# Reading a nanobody interface with dimethylmenaquinone methyltransferase

A lone tyrosine supplies the only aromatic ring at this site on dimethylmenaquinone methyltransferase from Sneathiella. It sits in a loop with leucine and isoleucine, while nearby helices mix charged and nonpolar side chains. What should a nanobody offer such a surface?

Target sequence: MLTEGEQRLKDIEQRLRGSHSASFSEQAVEREGDEVDERLEESVTREIALIRFALERISSGEYQTCSSCGEEINEARLKALPYTTICINCAEKG

Starting nanobody (VHH): EVQLVESGGGLVQPGGSLRLSCAASGFNFRYFIMSWVRQAPGKGLEWIGRIPDVGIAEYNPSLESLVTISRDNSKNTLYLQMNSLRAEDTATYYCARNKDGGELLSVEALDYWGQGTTVTVSS

Folding the sequences together gives this model.
């Protein structure tokens, strides 16, 4: 589970870096609307940071540990939401 | 209690664009996958797509060129941008929350629904 989760996170990161790099290398010179490019870059950069944090949690043994209550985060939840740090019970608290 | 309130529906001309909003409350919005569904008059439910807590939305392939799903977690708001609208896009559009876990890309993956907002595409 942790090895599969780690590989999934690395696969997502690789896709984001590849897509982000290709987009900027070809379109940045000819595009108008630099604000749109900055927002897309910020979104991708933020997601990569969350991936890195999740990988660190895997390394420290905390990936399945809810940061709010300390209980285990369900495996199916982490498969669907790989970057989450919070279990379903805490997530439902509004 | 979980509440999802759609808005932004109305009358739009063919070829036009429209952005729908869904205000969420009663749960920690940022920690859930959220979805859009529509139902044309006299027809069944049609799943449009979903968006994870952070990341890229997944779409019904038949609608992918027509719609863009986004979210603003700081405002607890889900968005559906629709472009190049046609008469067949006339429907009630629903915001919905995904059940915990699972990979199912359909209406069966949804546990809470809004009341819907109606979009009419007509001259």

All structures and binding outcomes here are predictions, with no affinity measurements behind them. Residues are numbered sequentially along each chain, not by an antibody scheme. Every change is made in the nanobody, within its binding loops CDR1, CDR2 and CDR3, and each variant is compared with the current lead, the best design so far.

## Asn28Gly

The starting design has no reliable placement on the target, so Asn28 in CDR1 has no contacts to read. What happens when it becomes glycine?

Predicted affinity rises, and this variant becomes the current lead. Gly28 forms a backbone-to-backbone hydrogen bond with target Ala91. Glycine takes little room and allows unusual backbone angles, either of which may let the loop approach.

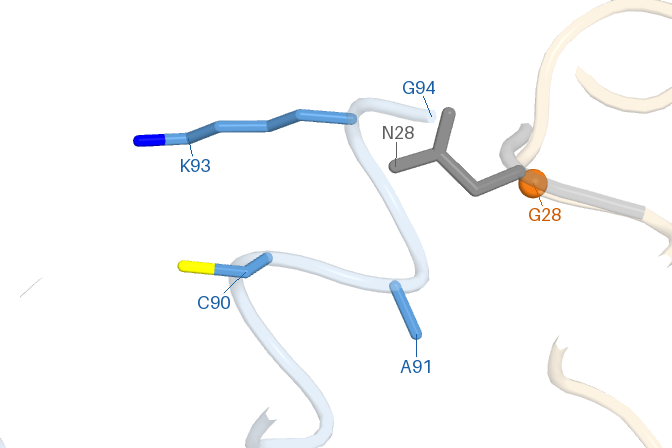
Asn28Gly near target Cys90, Ala91, Lys93 and Gly94, with the old side chain gray, the new residue orange and target residues blue. Only one of the repeated predictions is pictured each time, with dashes for its possible hydrogen bonds; the discussion ignores those that don't recur across predictions.

## Glu103Leu

Glu103 in CDR3 only grazes target Lys79. How does an uncharged leucine compare?

The modelled interface improves, and the change is kept. Leu103 rests against target Ala80, although binder Val54 loses its contact with target Glu47. Covering a small nonpolar patch is probably worth more here than a glancing approach between opposite charges.

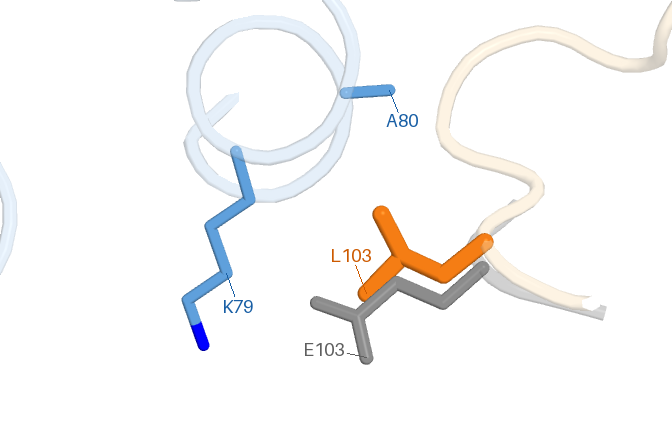
Glu103Leu with target Lys79 and Ala80.

## Phe32Glu and Arg97Tyr

Phe32 in CDR1 lies against target Ile88, Ala91 and Glu92, while Arg97 in CDR3 forms a salt bridge with that same glutamate. What do glutamate at 32 and tyrosine at 97 bring?

They bring a large predicted loss, so the current lead stands. The variant has no dependable pose. Putting an acid beside target Glu92 while removing its positive partner is plausibly costly, but the pair cannot show each change's share.

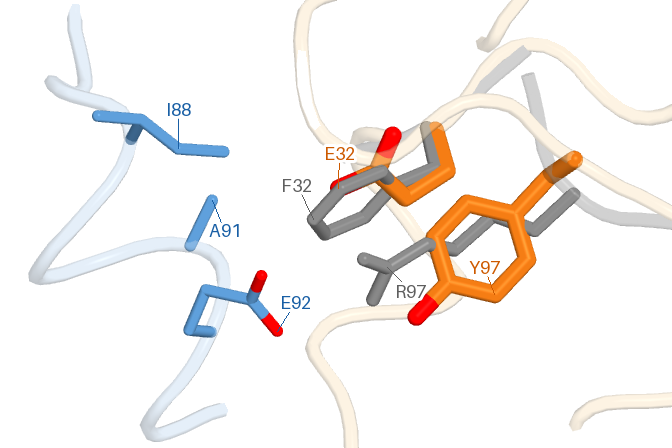
Phe32Glu and Arg97Tyr overlaid on the earlier pose, with target Ile88, Ala91 and Glu92.

## Gly28Tyr and Tyr31Phe

In CDR1, Gly28 bonds to the backbone of target Ala91. Its neighbour Tyr31 makes a backbone hydrogen bond to target Arg77 and leans on target Ile86 and Ala91. What if position 28 gains a tyrosine ring while position 31 sheds its hydroxyl?

Predicted affinity falls sharply, and the pair is dropped. No trustworthy placement emerges. A bulky residue at 28 might obstruct the close backbone approach, though this variant alone cannot separate the changes.

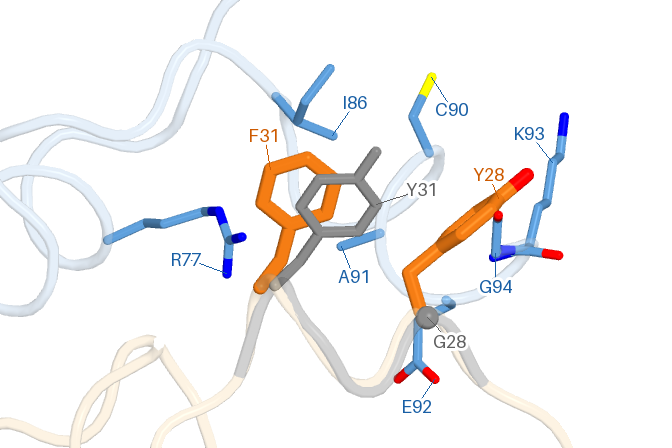
Gly28Tyr and Tyr31Phe overlaid on the earlier pose, with target residues including Arg77, Ile86 and Ala91.

## Asp100Leu

Asp100 in CDR3 sits against target Arg77 and Ile88 and forms a salt bridge with the arginine. How does leucine, similarly branched but nonpolar, fare?

It underperforms badly in silico, and aspartate stays. The model can no longer place the nanobody with confidence. Leucine might suit target Ile88, but it offers target Arg77 no countercharge, which is the likely cost.

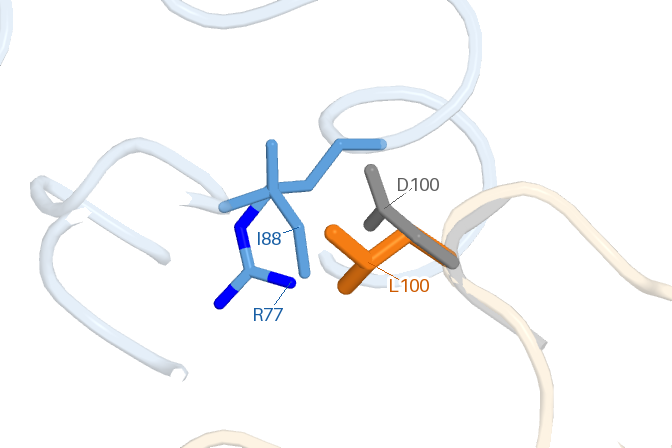
Asp100Leu overlaid on the earlier pose, with target Arg77 and Ile88.

## Tyr31Phe

Binder Tyr31 touches target Ile86 and Ala91 and bonds through its backbone to target Arg77. What does phenylalanine do here on its own?

Predicted affinity is essentially unchanged, and the current lead keeps tyrosine. Phe31 makes the same contacts, so the hydroxyl appears dispensable. That points to Gly28Tyr as the likely source of trouble in the earlier pair.

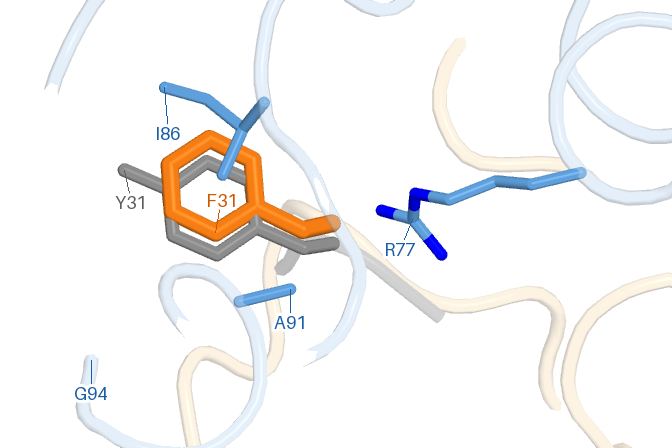
Tyr31Phe with target Arg77, Ile86, Ala91 and Gly94.

## Tyr31Gly

What if binder Tyr31, with its ring against target Ile86 and Ala91, becomes glycine instead?

The modelled interface deteriorates severely, and the change is set aside. Gly31 retains the backbone hydrogen bond to target Arg77, but the packing is gone. Since phenylalanine serves and glycine does not, the ring's nonpolar bulk seems to be what matters.

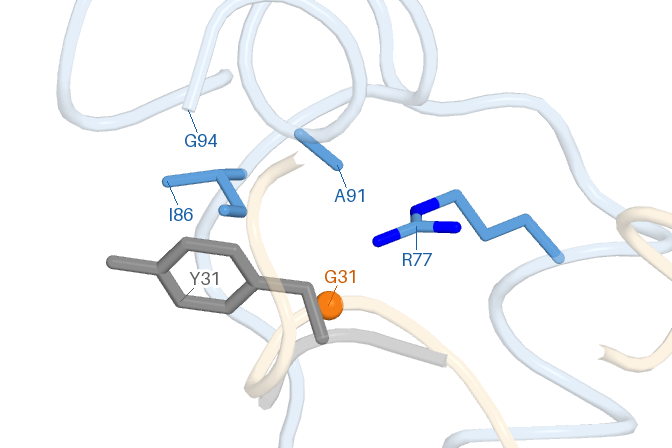
Tyr31Gly with target Arg77, Ile86, Ala91 and Gly94.

## Arg97Asn

Binder Arg97 pairs its charge with target Glu92. What follows when a shorter, neutral but still polar asparagine takes over?

A large predicted loss follows, and arginine remains. With no reliable pose to inspect, the reason is an inference: asparagine probably lacks both the reach and the charge to engage the glutamate.

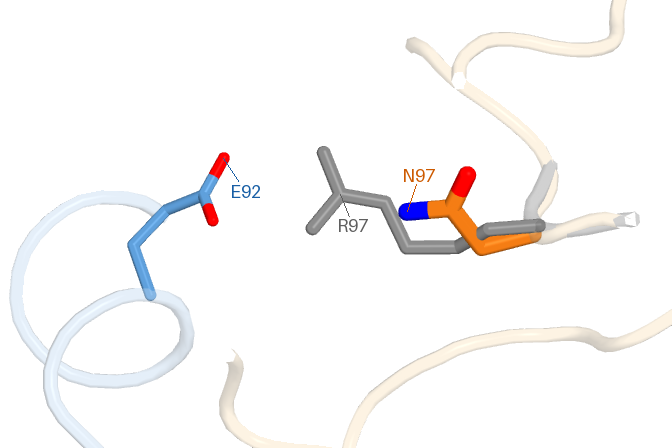
Arg97Asn overlaid on the earlier pose, with target Glu92.

## Ala109Gly

Ala109 in CDR3 makes no consistent contact with the target. Does removing its methyl group matter?

The variant underperforms in silico and is not kept. Gly109 has no lasting contact either, so the interface does not explain the result. Glycine may make the loop more flexible and harder to hold in shape.

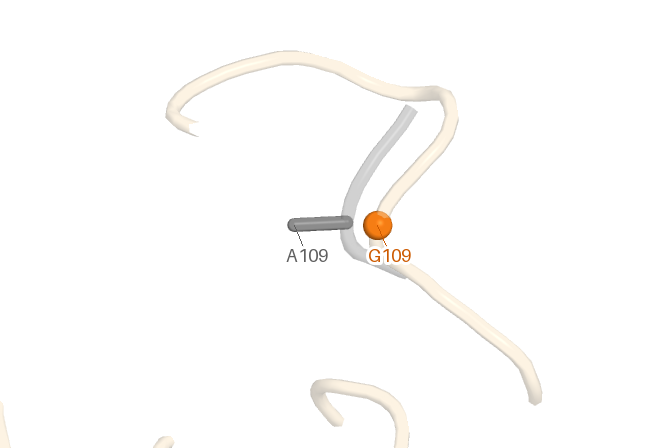
Ala109Gly, with no target residue close enough to be drawn.

## Phe32Met and Val54Arg

Binder Phe32 covers target Ile88, Ala91 and Glu92, and Val54 in CDR2 nestles against target Leu50 and Tyr83. How do a flexible methionine at 32 and a charged arginine at 54 compare?

Predicted affinity falls steeply, and neither is carried forward. The nanobody finds no convincing placement. Methionine may fill the ring's space poorly, and arginine may be ill suited to a largely nonpolar patch. Either or both could be responsible.

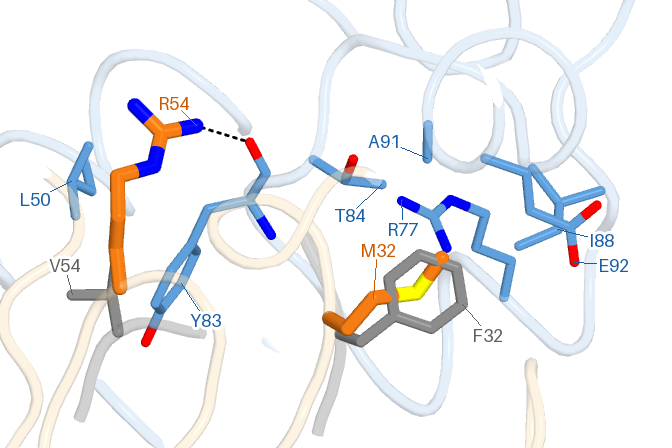
Phe32Met and Val54Arg with target residues including Leu50, Tyr83, Ile88, Ala91 and Glu92.

## Phe27Ser and Gly101Pro

Phe27 in CDR1 brushes target Ala91, Glu92 and Gly94, and Gly101 in CDR3 skims target Ala76, Arg77 and Ala80. What comes of serine at 27 and proline at 101?

The result is a large predicted loss, leaving the current lead in place. The pose becomes uncertain. Proline could distort the backbone next to binder Asp100, or the phenylalanine could be supporting CDR1, but these effects cannot be told apart.

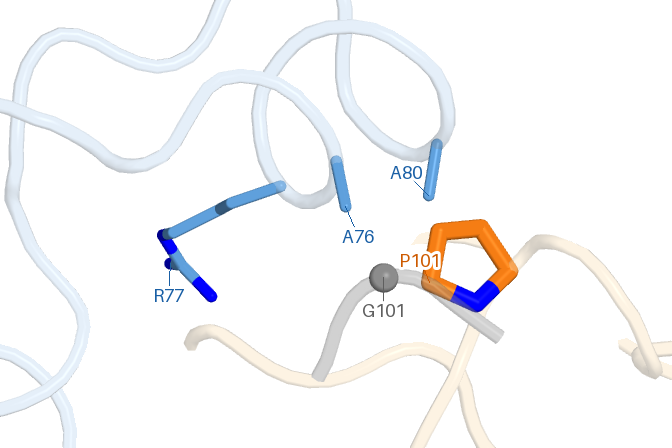
Gly101Pro overlaid on the earlier pose, with target Ala76, Arg77 and Ala80.

## Gly26Arg

Gly26 in CDR1 makes only faint contact with target Glu92. What does an arginine do there?

It outperforms glycine in silico and joins the current lead. Arg26 still only grazes that glutamate, while binder Val54 regains its contact with target Glu47. Longer-range attraction to the acid may help, but no salt bridge appears, and the contacts give no firm explanation.

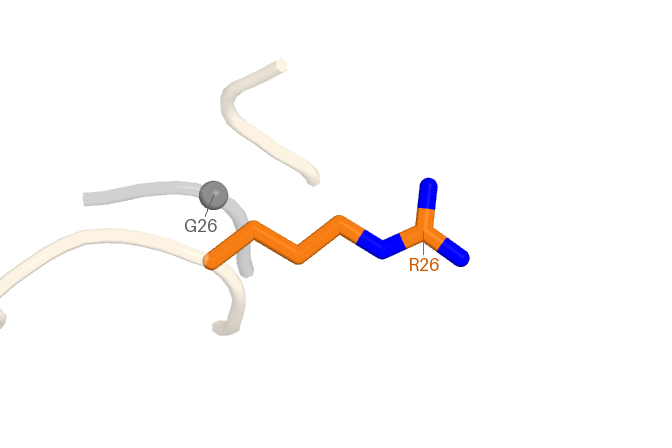
Gly26Arg, shown without target residues.

## Pro52Asn and Gly102Ser

Pro52 in CDR2 has no persistent target contact, and Gly102 in CDR3 just reaches target Ala80. What happens with asparagine at 52 and serine at 102?

Together they give a predicted gain, and both are carried forward. Asn52 lightly touches target Leu81, and Ser102 still skims target Ala80. Elsewhere, binder Ile33 loses its packing against target Ala80, as does binder Val54 against target Glu47. These contacts do not account for the gain. Altered loop shape might, and neither change can be credited alone.

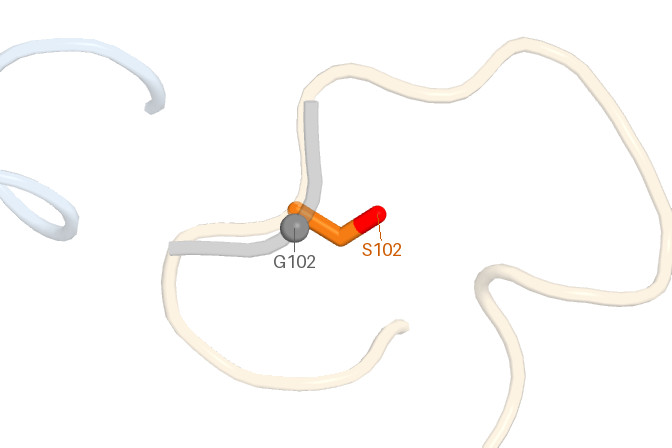
Gly102Ser, shown without target residues.

## Phe32Val

The ring of binder Phe32 spans target Ile88, Ala91 and Glu92. How does valine, also hydrophobic but smaller, perform?

The modelled interface deteriorates greatly, so phenylalanine stays. Val32 makes no stable target contact, and the pose shifts. Hydrophobicity alone seems insufficient: the position probably needs the reach and broad face of the ring.

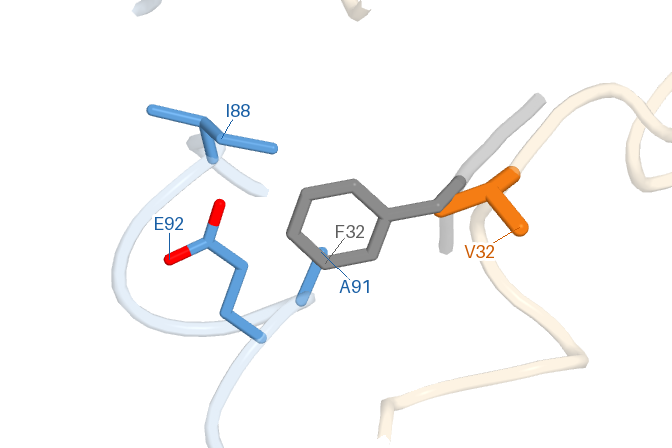
Phe32Val with target Ile88, Ala91 and Glu92.

## Arg97Leu

Binder Arg97 has a hydrocarbon stem and a charged tip that meets target Glu92. What if leucine replaces it?

Predicted affinity drops a long way, and the change is discarded. No pose can be trusted. Polar asparagine and nonpolar leucine both fare poorly as single changes, which suggests that the salt bridge is what this position contributes.

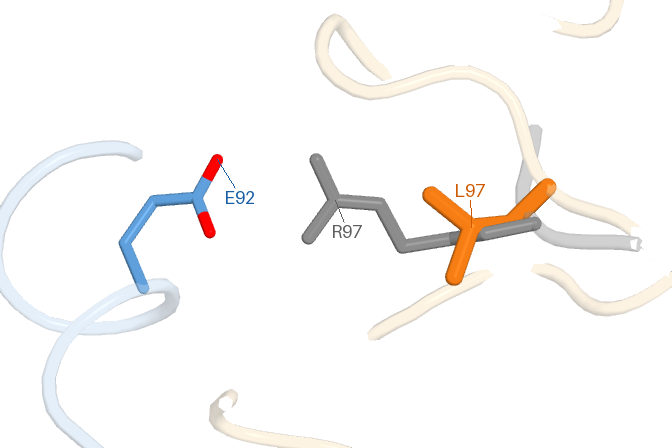
Arg97Leu overlaid on the earlier pose, with target Glu92.

## Leu105Lys

Leu105 in CDR3 has no regular partner on the target. Does a positively charged lysine make a difference?

The modelled interface holds about level, and the current lead keeps leucine. Lys105 finds no regular partner either. The side chain may face solvent, where both residues can be accommodated.

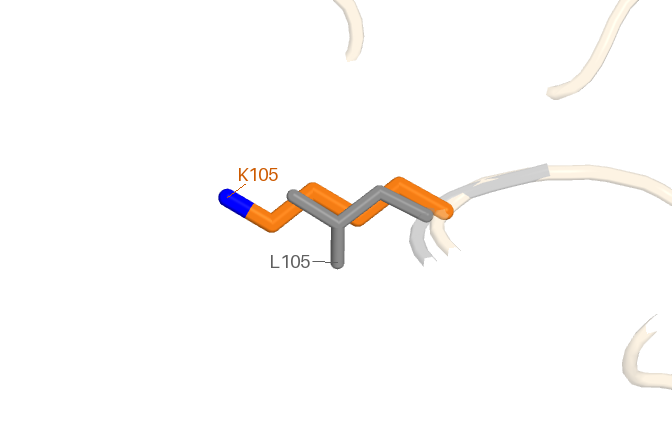
Leu105Lys, with no target residue close enough to be drawn.

## Asp100Tyr

Binder Asp100 contacts target Ile88 and pairs with target Arg77. What does tyrosine, which can both pack and hydrogen-bond, make of this spot?

The predicted loss is large, and aspartate is retained. Tyr100 still lies against target Arg77 and Ile88, and it adds packing and a hydrogen bond with target Asn74. The salt bridge is gone, however, and the added contacts apparently cannot make up for it.

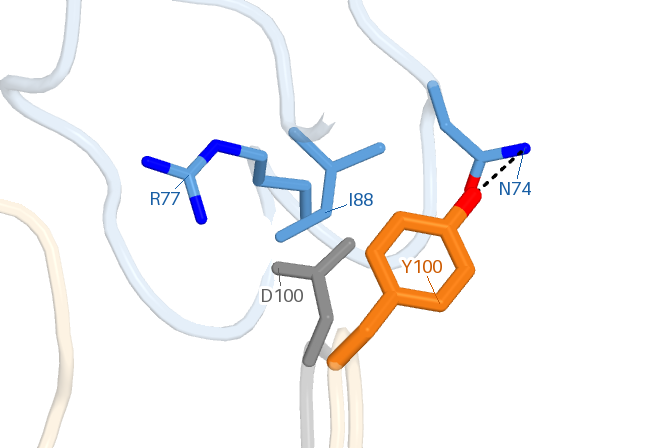
Asp100Tyr with target Asn74, Arg77 and Ile88.

## Asp100Leu and Leu104Gly

In CDR3, Asp100 engages target Arg77 and Ile88, whereas Leu104 has no sustained target contact. Does leucine at 100 behave differently with glycine at 104?

This variant underperforms heavily in silico, and the current lead is unchanged. Again there is no dependable placement. Asp100Leu alone gives a large predicted loss in an earlier lead, so the missing charge may suffice as a reason. The effect of Leu104Gly itself is unknown.

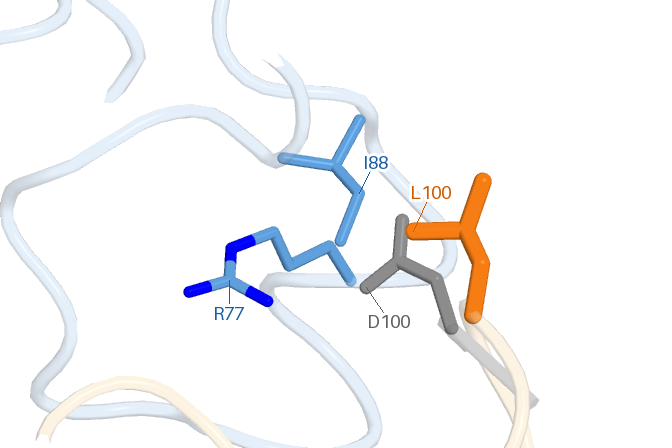
Asp100Leu with target Arg77 and Ile88.

## The resulting design

The best design overall carries Gly26Arg, Asn28Gly, Pro52Asn, Gly102Ser and Glu103Leu. It far outperforms the starting nanobody in silico, and its interface is predicted with confidence.

Final sequence: EVQLVESGGGLVQPGGSLRLSCAASRFGFRYFIMSWVRQAPGKGLEWIGRINDVGIAEYNPSLESLVTISRDNSKNTLYLQMNSLRAEDTATYYCARNKDGSLLLSVEALDYWGQGTTVTVSS

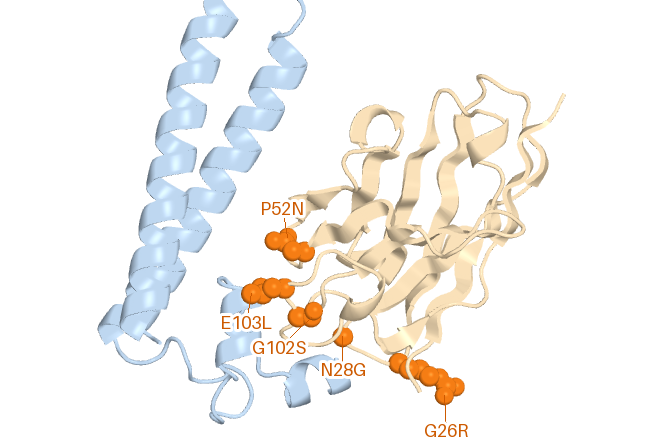
The whole final complex, with the target pale blue, the binder pale orange and side chains that differ from the start as orange spheres.

## What does this target want from a binder?

The predictions favor nonpolar packing combined with matched charges. In CDR1, that means an aromatic ring at 31, tyrosine or phenylalanine, against target Ile86 and Ala91, and phenylalanine at 32 across target Ile88, Ala91 and Glu92. Glycine is preferred at 28, where the binder's backbone meets that of target Ala91.

In CDR3, they favor arginine at 97 for target Glu92, aspartate at 100 for target Arg77, and a nonpolar leucine at 103 over target Ala80. Completing the modelled interface, binder Ile33 and Asp53 rest on target Leu81, binder Val54 on target Leu50 and Tyr83, and binder Ile56 on target Glu47, though none of these positions is varied alone. Binder Arg26 and the pairing of Asn52 with Ser102 are also favored, for less evident reasons.

The predictions argue against removing either salt bridge, even in exchange for extra contacts, and against replacing the rings at 31 and 32 with small residues. Bulk at 28 is probably best avoided, and glycine at 109 carries a predicted cost despite making no steady contact. Serine at 27, methionine at 32, arginine at 54 and proline at 101 remain suspect, but only on the evidence of paired changes.